The surface this nanobody covers on its target, a pilus assembly protein from Enterobacteriaceae, is a patch of strands bordered by helices and loops, where nonpolar side chains mix with polar and charged ones. Every structure and binding effect described here is a computer prediction rather than a measurement.

Target sequence: MAFRLWQTGLHIQQDQVVIIALEHVRSRWSLRRWWQIPLVSGIVQQGQIIHLDALADALREWRRELPIQHCVRIAFPASKTLQKTLSRPALRLRESEQVEWITHSMAQSLDMEPETLCFDYLEHAHENLYCVTAARHHDVNLLSRLAKMLRLHLSAITPDASALQGFLPWLSAEEQCLAWYHGERWLWATRSAWGSCSTADAPSASQLASTLSYSSEQVVQCTAQAIATPHLDPWCTLSFQQPPLPACSDAFAVALGLALGER

Starting nanobody: QVQLVESGGGLVQAGGSLRLSCAASGFTVYLDQMAWYRQAPGKEREWVAAIEPGGGSTRYADSVKGRFTISRDNAKNTVYLQMNSLKPEDTAVYYCNVNRNQANLGYNRYWGQGTQVTVSA

Modelled complex:
Amino acid sequence: MAFRLWQTGLHIQQDQVVIIALEHVRSRWSLRRWWQIPLVSGIVQQGQIIHLDALADALREWRRELPIQHCVRIAFPASKTLQKTLSRPALRLRESEQVEWITHSMAQSLDMEPETLCFDYLEHAHENLYCVTAARHHDVNLLSRLAKMLRLHLSAITPDASALQGFLPWLSAEEQCLAWYHGERWLWATRSAWGSCSTADAPSASQLASTLSYSSEQVVQCTAQAIATPHLDPWCTLSFQQPPLPACSDAFAVALGLALGER
Amino acid sequence: QVQLVESGGGLVQAGGSLRLSCAASGFTVYLDQMAWYRQAPGKEREWVAAIEPGGGSTRYADSVKGRFTISRDNAKNTVYLQMNSLKPEDTAVYYCNVNRNQANLGYNRYWGQGTQVTVSA
């Protein structure tokens, strides 16, 4: 039992927390468990944790059900991130100097104090560019504090839309983008990018596709519901599924993507 | 202050060519996603072409693939749409667009005023 690797994805939503634990054995993904934990109104509003202590209390019973050895990945709201392309400085910098330069450049671009940001980046040396994803340190730290309060072995804090990239191997060659509707927002992911979009700006999947500069056929909805447009049931990505399965299976798409990992 | 100004539209016979320009200010076209959209009378605005930041992979709507080319001139901070083999169904107002934060669409997204392209039979 202890020699089997399993991965847990945790997604905090406005009215619930959904959690999936997967086992990965010999290139196969099997459902180990799922949890759906209701939240009292007001703990989370529009992707923001308002009452951290109450959230931790809601999760304590679930925490007691985890094994001694575990690994948890927690979703971060993509709507609270900023993605920018930056020109790389001509002078080659050490990694600590690169981090400082990127932090200052992002803060200046955003008119924010540098110490309030954290980020991740990719260097495209051929194009002399950085592709930077930034978030407020406070918002990321709330998740780290939650993990500490619950004594979780936190392995990653991952943008929720980025977690959808785990399903892309199941798309056909013509299908470039996976989209997931949740609340009043779309989450979307491609091989190279991810993000969110308000339904006020894209009331339908067709309008989301246009906003992203794709044709409607290139955008696949992540849902278990049978619909006329291209769609992918995220649960069909698992090799083995132990019943019972959750009644609201679409709510688990991000948690499932987190548990699948980077592929 | 972000501004986009399209130019180069006009009347052209079928089979002809036009080059649209989008002069940008307040941001660097090389570092943001740029796109062209069009809107024919009585139809919804539709995407035509896009160019990604940096080295700039390009994408095209199926209706214009092989005929239209999006490009940019970083020194002039300008994006172009070269339209060849024009058809009457290409008649529309063409709009330039920039998306300045891909992770949260609708935030810092800007449009030009549009330029009319009319293709006669």

Numbering is sequential along each chain, not by an antibody scheme. All mutations are in the binder, and each mutant is built on and compared with the running best, initially the starting nanobody.

Problem: What does Q102D, which puts a short acidic side chain in CDR3, do?

Solution: Computed binding goes up. Binder Q102 lies against target W188, whereas D102 has no steady partner. The pose shifts: binder Y37 replaces W47 in hydrogen bonding to target S213, and binder D32 loses its salt bridge with target K84. These contacts do not readily explain the gain. Q102D is kept.

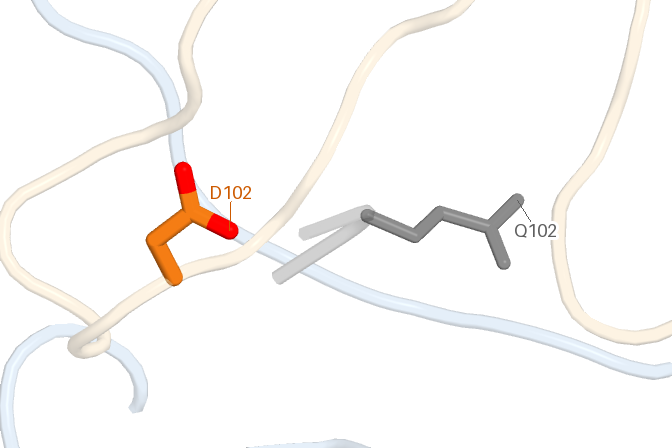
Q102D, with the old side chain gray and the new one orange; target residues, blue in close-ups, are too distant to appear here. The close-ups each come from a single predicted structure, whose polar contacts are dashed; some don't hold up in repeat predictions, and the text doesn't count them.

Problem: How does trimming a CDR3 side chain with N101A affect the design?

Solution: The modelled interaction gets stronger, and N101A is carried forward. Binder N101 only grazes target Q83 and K84, while A101 rests on target L82 and hydrogen bonds through its backbone to K84. Binder L105 also gains contact with target L82, M112 and A134. The small methyl group probably lets the loop settle against this nonpolar patch.

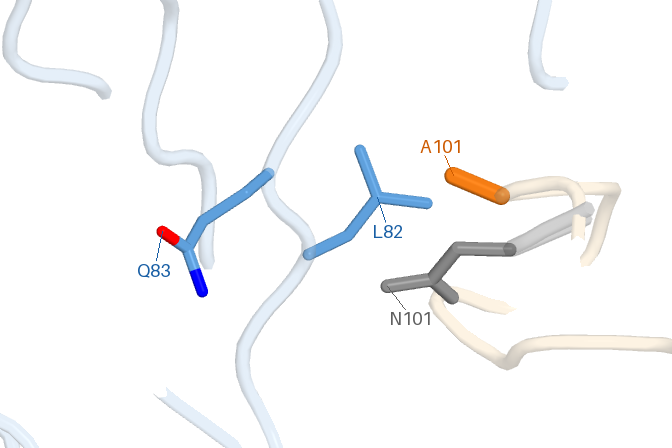
N101A beside target L82 and Q83.

Problem: What follows when L105P introduces proline into CDR3?

Solution: The mutant ranks far worse and is dropped. Binder L105 sits in a pocket formed by target L82, M112, A134, A135 and R136; with proline, the nanobody cannot be placed reliably. Proline likely reaches less deeply and restricts the loop's backbone.

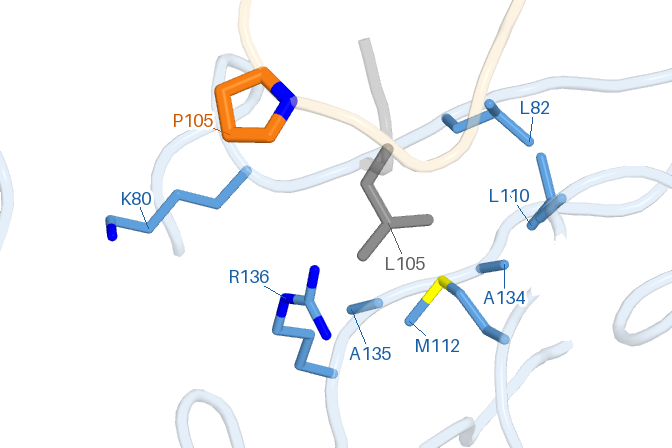
L105P with target L82, M112, A134, A135 and R136.

Problem: How does CDR2 respond to the serines of P53S+G54S+G55S?

Solution: Computed binding drops sharply, so the running best stands. Binder P53 and G54 lightly touch the target, and the G55 backbone hydrogen bonds to target E127. The mutant has no dependable pose. The turn may need the backbone shapes that proline or glycine allows, but no single mutation can be blamed.

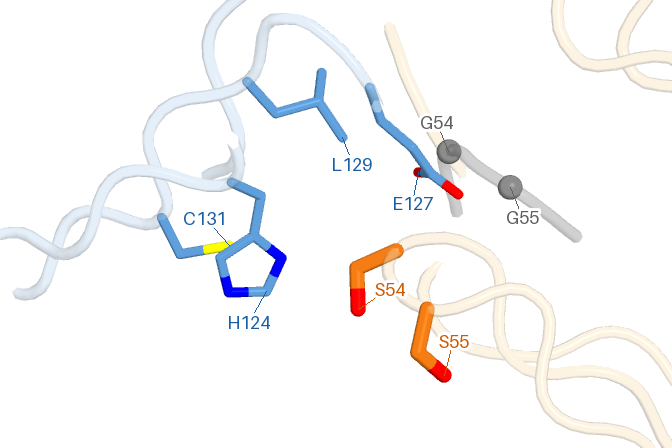
G54S+G55S near target H124, E127, L129 and C131.

Problem: What is the effect of Y30S+L31M+R100T, spanning CDR1 and CDR3?

Solution: The set is predicted to be strongly deleterious and is discarded. Binder Y30 hydrogen bonds to the target E127 backbone and lies on L129, while binder L31 meets target T85. Losing the aromatic ring may outweigh any relief from removing binder R100 from beside the similarly positive target K84, though the mutant's pose is too uncertain to tell.

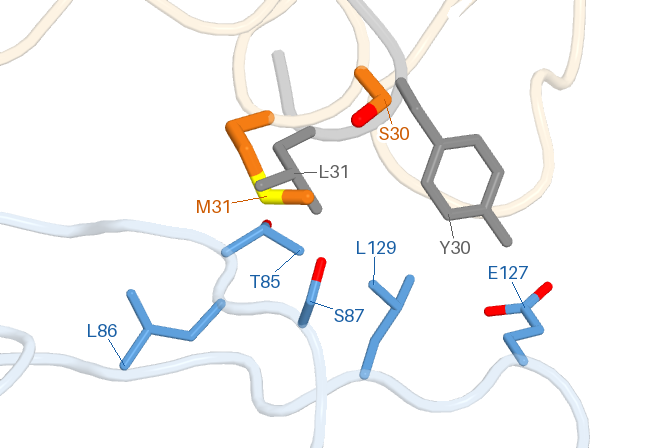
Y30S+L31M with target T85, E127 and L129.

Problem: Where does R100Y+G106I, entirely within CDR3, rank?

Solution: It ranks about the same and is not adopted. Binder Y100 removes the like-charge pairing with target K84 but hardly touches it, and binder I106, like glycine, only brushes target L82. Elsewhere, binder R109 gains contact with target T211 while binder Y30 loses its hydrogen bond, so small effects may cancel.

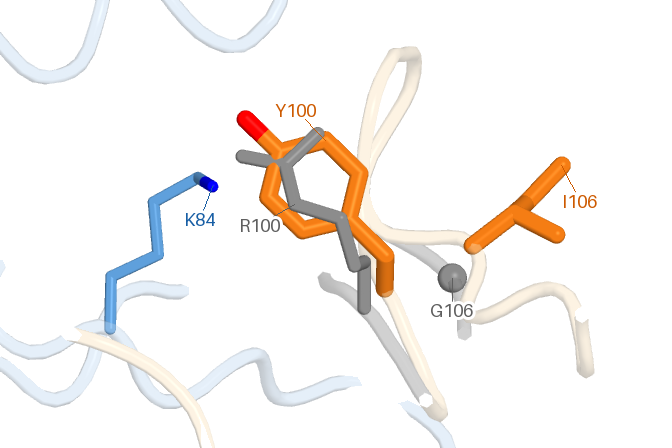
R100Y+G106I with target K84.

Problem: What happens when G54H+D102E+A103L enlarges side chains in CDR2 and CDR3?

Solution: The modelled interaction gets much weaker, and the running best is unchanged. Binder G54 only skims target E127 and L129, as binder D102 and A103 do target L110. No trustworthy pose emerges for the mutant, and such slight contacts leave the cause unclear.

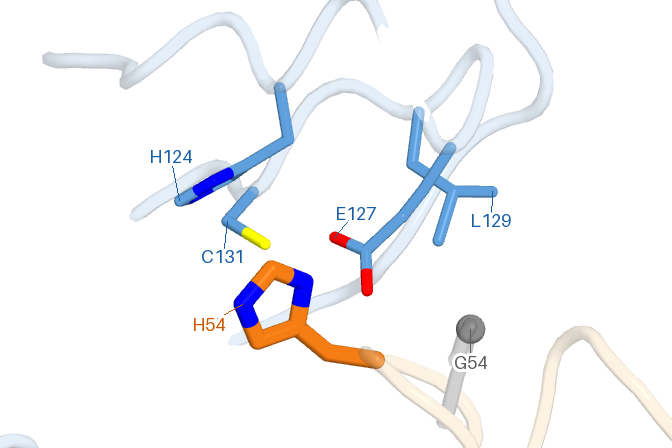
G54H near target H124, E127, L129 and C131.

Problem: How does L31G+R100M+A103V, in CDR1 and CDR3, fare?

Solution: It is predicted to bind far more weakly and is set aside. Glycine removes the binder side chain that rests on target T85. That is a plausible cost, but with no reliable pose it cannot be separated from the CDR3 mutations.

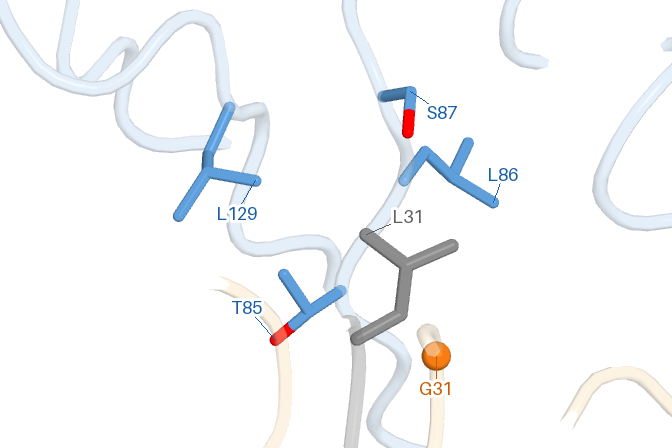
L31G with target T85, L86, S87 and L129.

Problem: What comes of D102L, which trades charge for a nonpolar group in CDR3?

Solution: Computed binding falls steeply, so aspartate stays. Binder D102 has only glancing contact with target L82 and L110, and the leucine mutant finds no convincing placement. Since aspartate also outranks glutamine, it may help through loop shape or charge rather than direct contact.

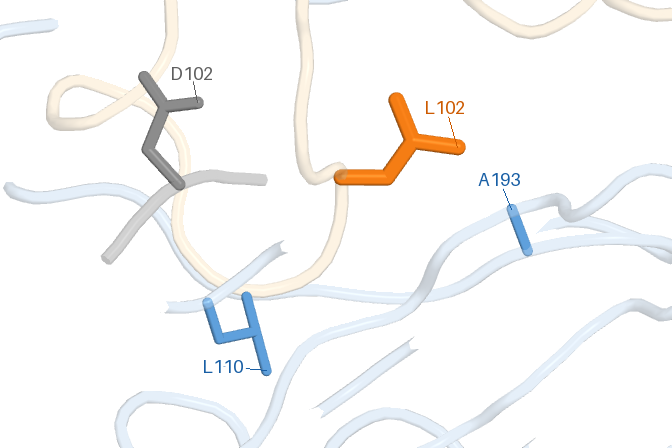
D102L near target L110 and A193.

Problem: What does L31G+A103F+L105P do across CDR1 and CDR3?

Solution: It ranks far worse and is not kept. The binder loses the leucines that meet target T85 and the pocket, and its pose becomes uncertain. L105P alone is predicted to be very damaging, so this says little about phenylalanine at 103.

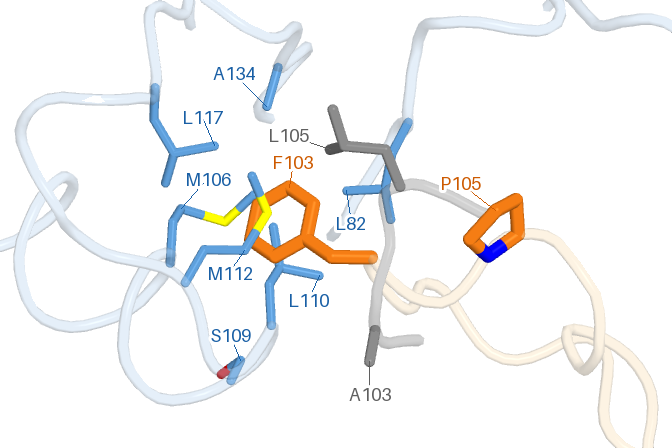
A103F+L105P with target L82, L110, M112, L117 and A134.

Problem: How does Q33L+A103W, in CDR1 and CDR3, compare?

Solution: It is predicted to bind more tightly and becomes the running best. Where binder A103 scarcely reaches target L110, W103 fills the pocket, contacting target L82, L110, M112, L117, A134, A135 and R136 and displacing binder L105. Binder residue 33 stays marginal, near target S213. Burial of the broad indole ring probably drives the gain, although neither mutation is tested alone.

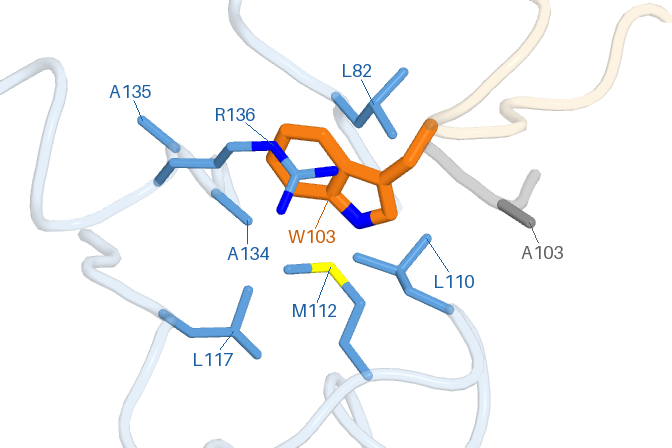
A103W with target L82, L110, M112, L117, A134, A135 and R136.

Problem: What does L105Y, another aromatic in CDR3, do to this design?

Solution: Computed binding goes down, and the mutant is dropped. With binder W103 in the pocket, neither leucine nor tyrosine at 105 holds a steady target contact, so the contacts do not explain the loss.

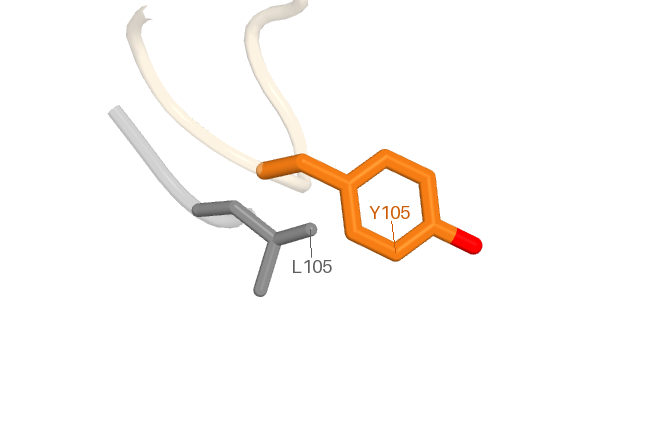
L105Y, with no target residue near enough to draw.

Problem: What is the result of shortening a CDR2 side chain with R59S?

Solution: The mutation is predicted to be highly deleterious, so arginine remains. Binder R59 hydrogen bonds to the backbone of target L212 and S213 and lies along S213 and Y214. Serine merely brushes S213, apparently too short to make those bonds.

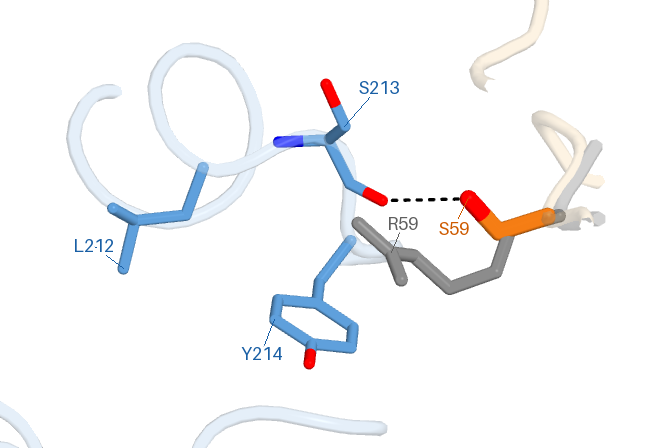
R59S with target L212, S213 and Y214.

Problem: How does G55N+W103A+L105Y, in CDR2 and CDR3, turn out?

Solution: The modelled interaction gets stronger, and all three mutations are kept. Binder residue 103 vacates the pocket and Y105 enters, contacting target L82, L110, M112, L117, A135 and R136 and hydrogen bonding to the backbone of K80 and R136. Binder N55 retains the backbone bond to target E127. Tyrosine seems to help only when tryptophan is not occupying the same space, though G55N may also contribute.

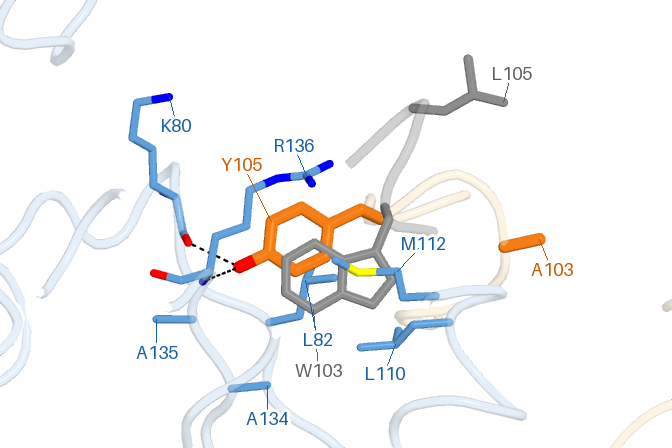
W103A+L105Y with target K80, L82, L110, M112 and R136.

Problem: What does the slightly bulkier A35V do in CDR1?

Solution: It is predicted to be beneficial and is retained. Alanine and valine both barely reach target S213, and binder Y37 loses a hydrogen bond to the target S210 backbone, so the contacts leave this gain unexplained.

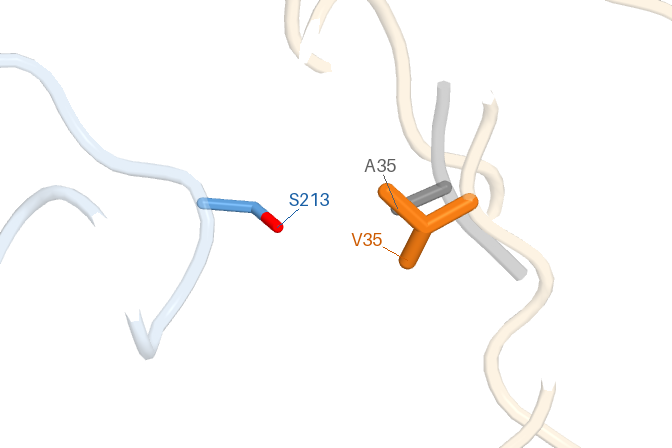
A35V near target S213.

The overall best design carries Q33L+A35V+G55N+N101A+Q102D+L105Y, ranks far better than the start and has a confidently predicted interface.

Final nanobody: QVQLVESGGGLVQAGGSLRLSCAASGFTVYLDLMVWYRQAPGKEREWVAAIEPGNGSTRYADSVKGRFTISRDNAKNTVYLQMNSLKPEDTAVYYCNVNRADANYGYNRYWGQGTQVTVSA

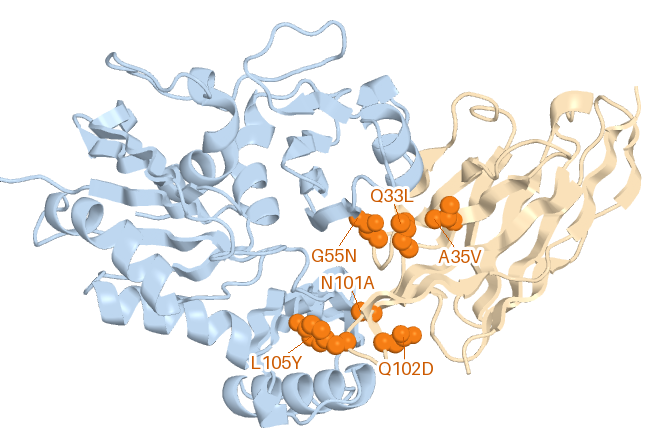
The whole final complex, with the target pale blue, the binder pale orange and side chains that differ from the start as orange spheres.

The predictions favor a single large aromatic side chain in the target pocket around L82, M112 and L117. Binder W103 can supply it, but the best design uses Y105, whose ring suits the nonpolar lining while its hydroxyl can bond to the target backbone. Around it, they favor small alanines at binder 101 and 103 and aspartate at 102.

Beyond the pocket, they favor the long, hydrogen-bonding binder R59, which joins framework W47 against target S213 and Y214, and valine over alanine at binder 35. Aromatic Y30 and nonpolar L31 of the binder cover target L129 and T85, though their value is inferred only from combined mutants. The predictions argue against proline at 105, leucine at 102, serine at 59, a run of serines at 53 to 55, and pairing W103 with Y105.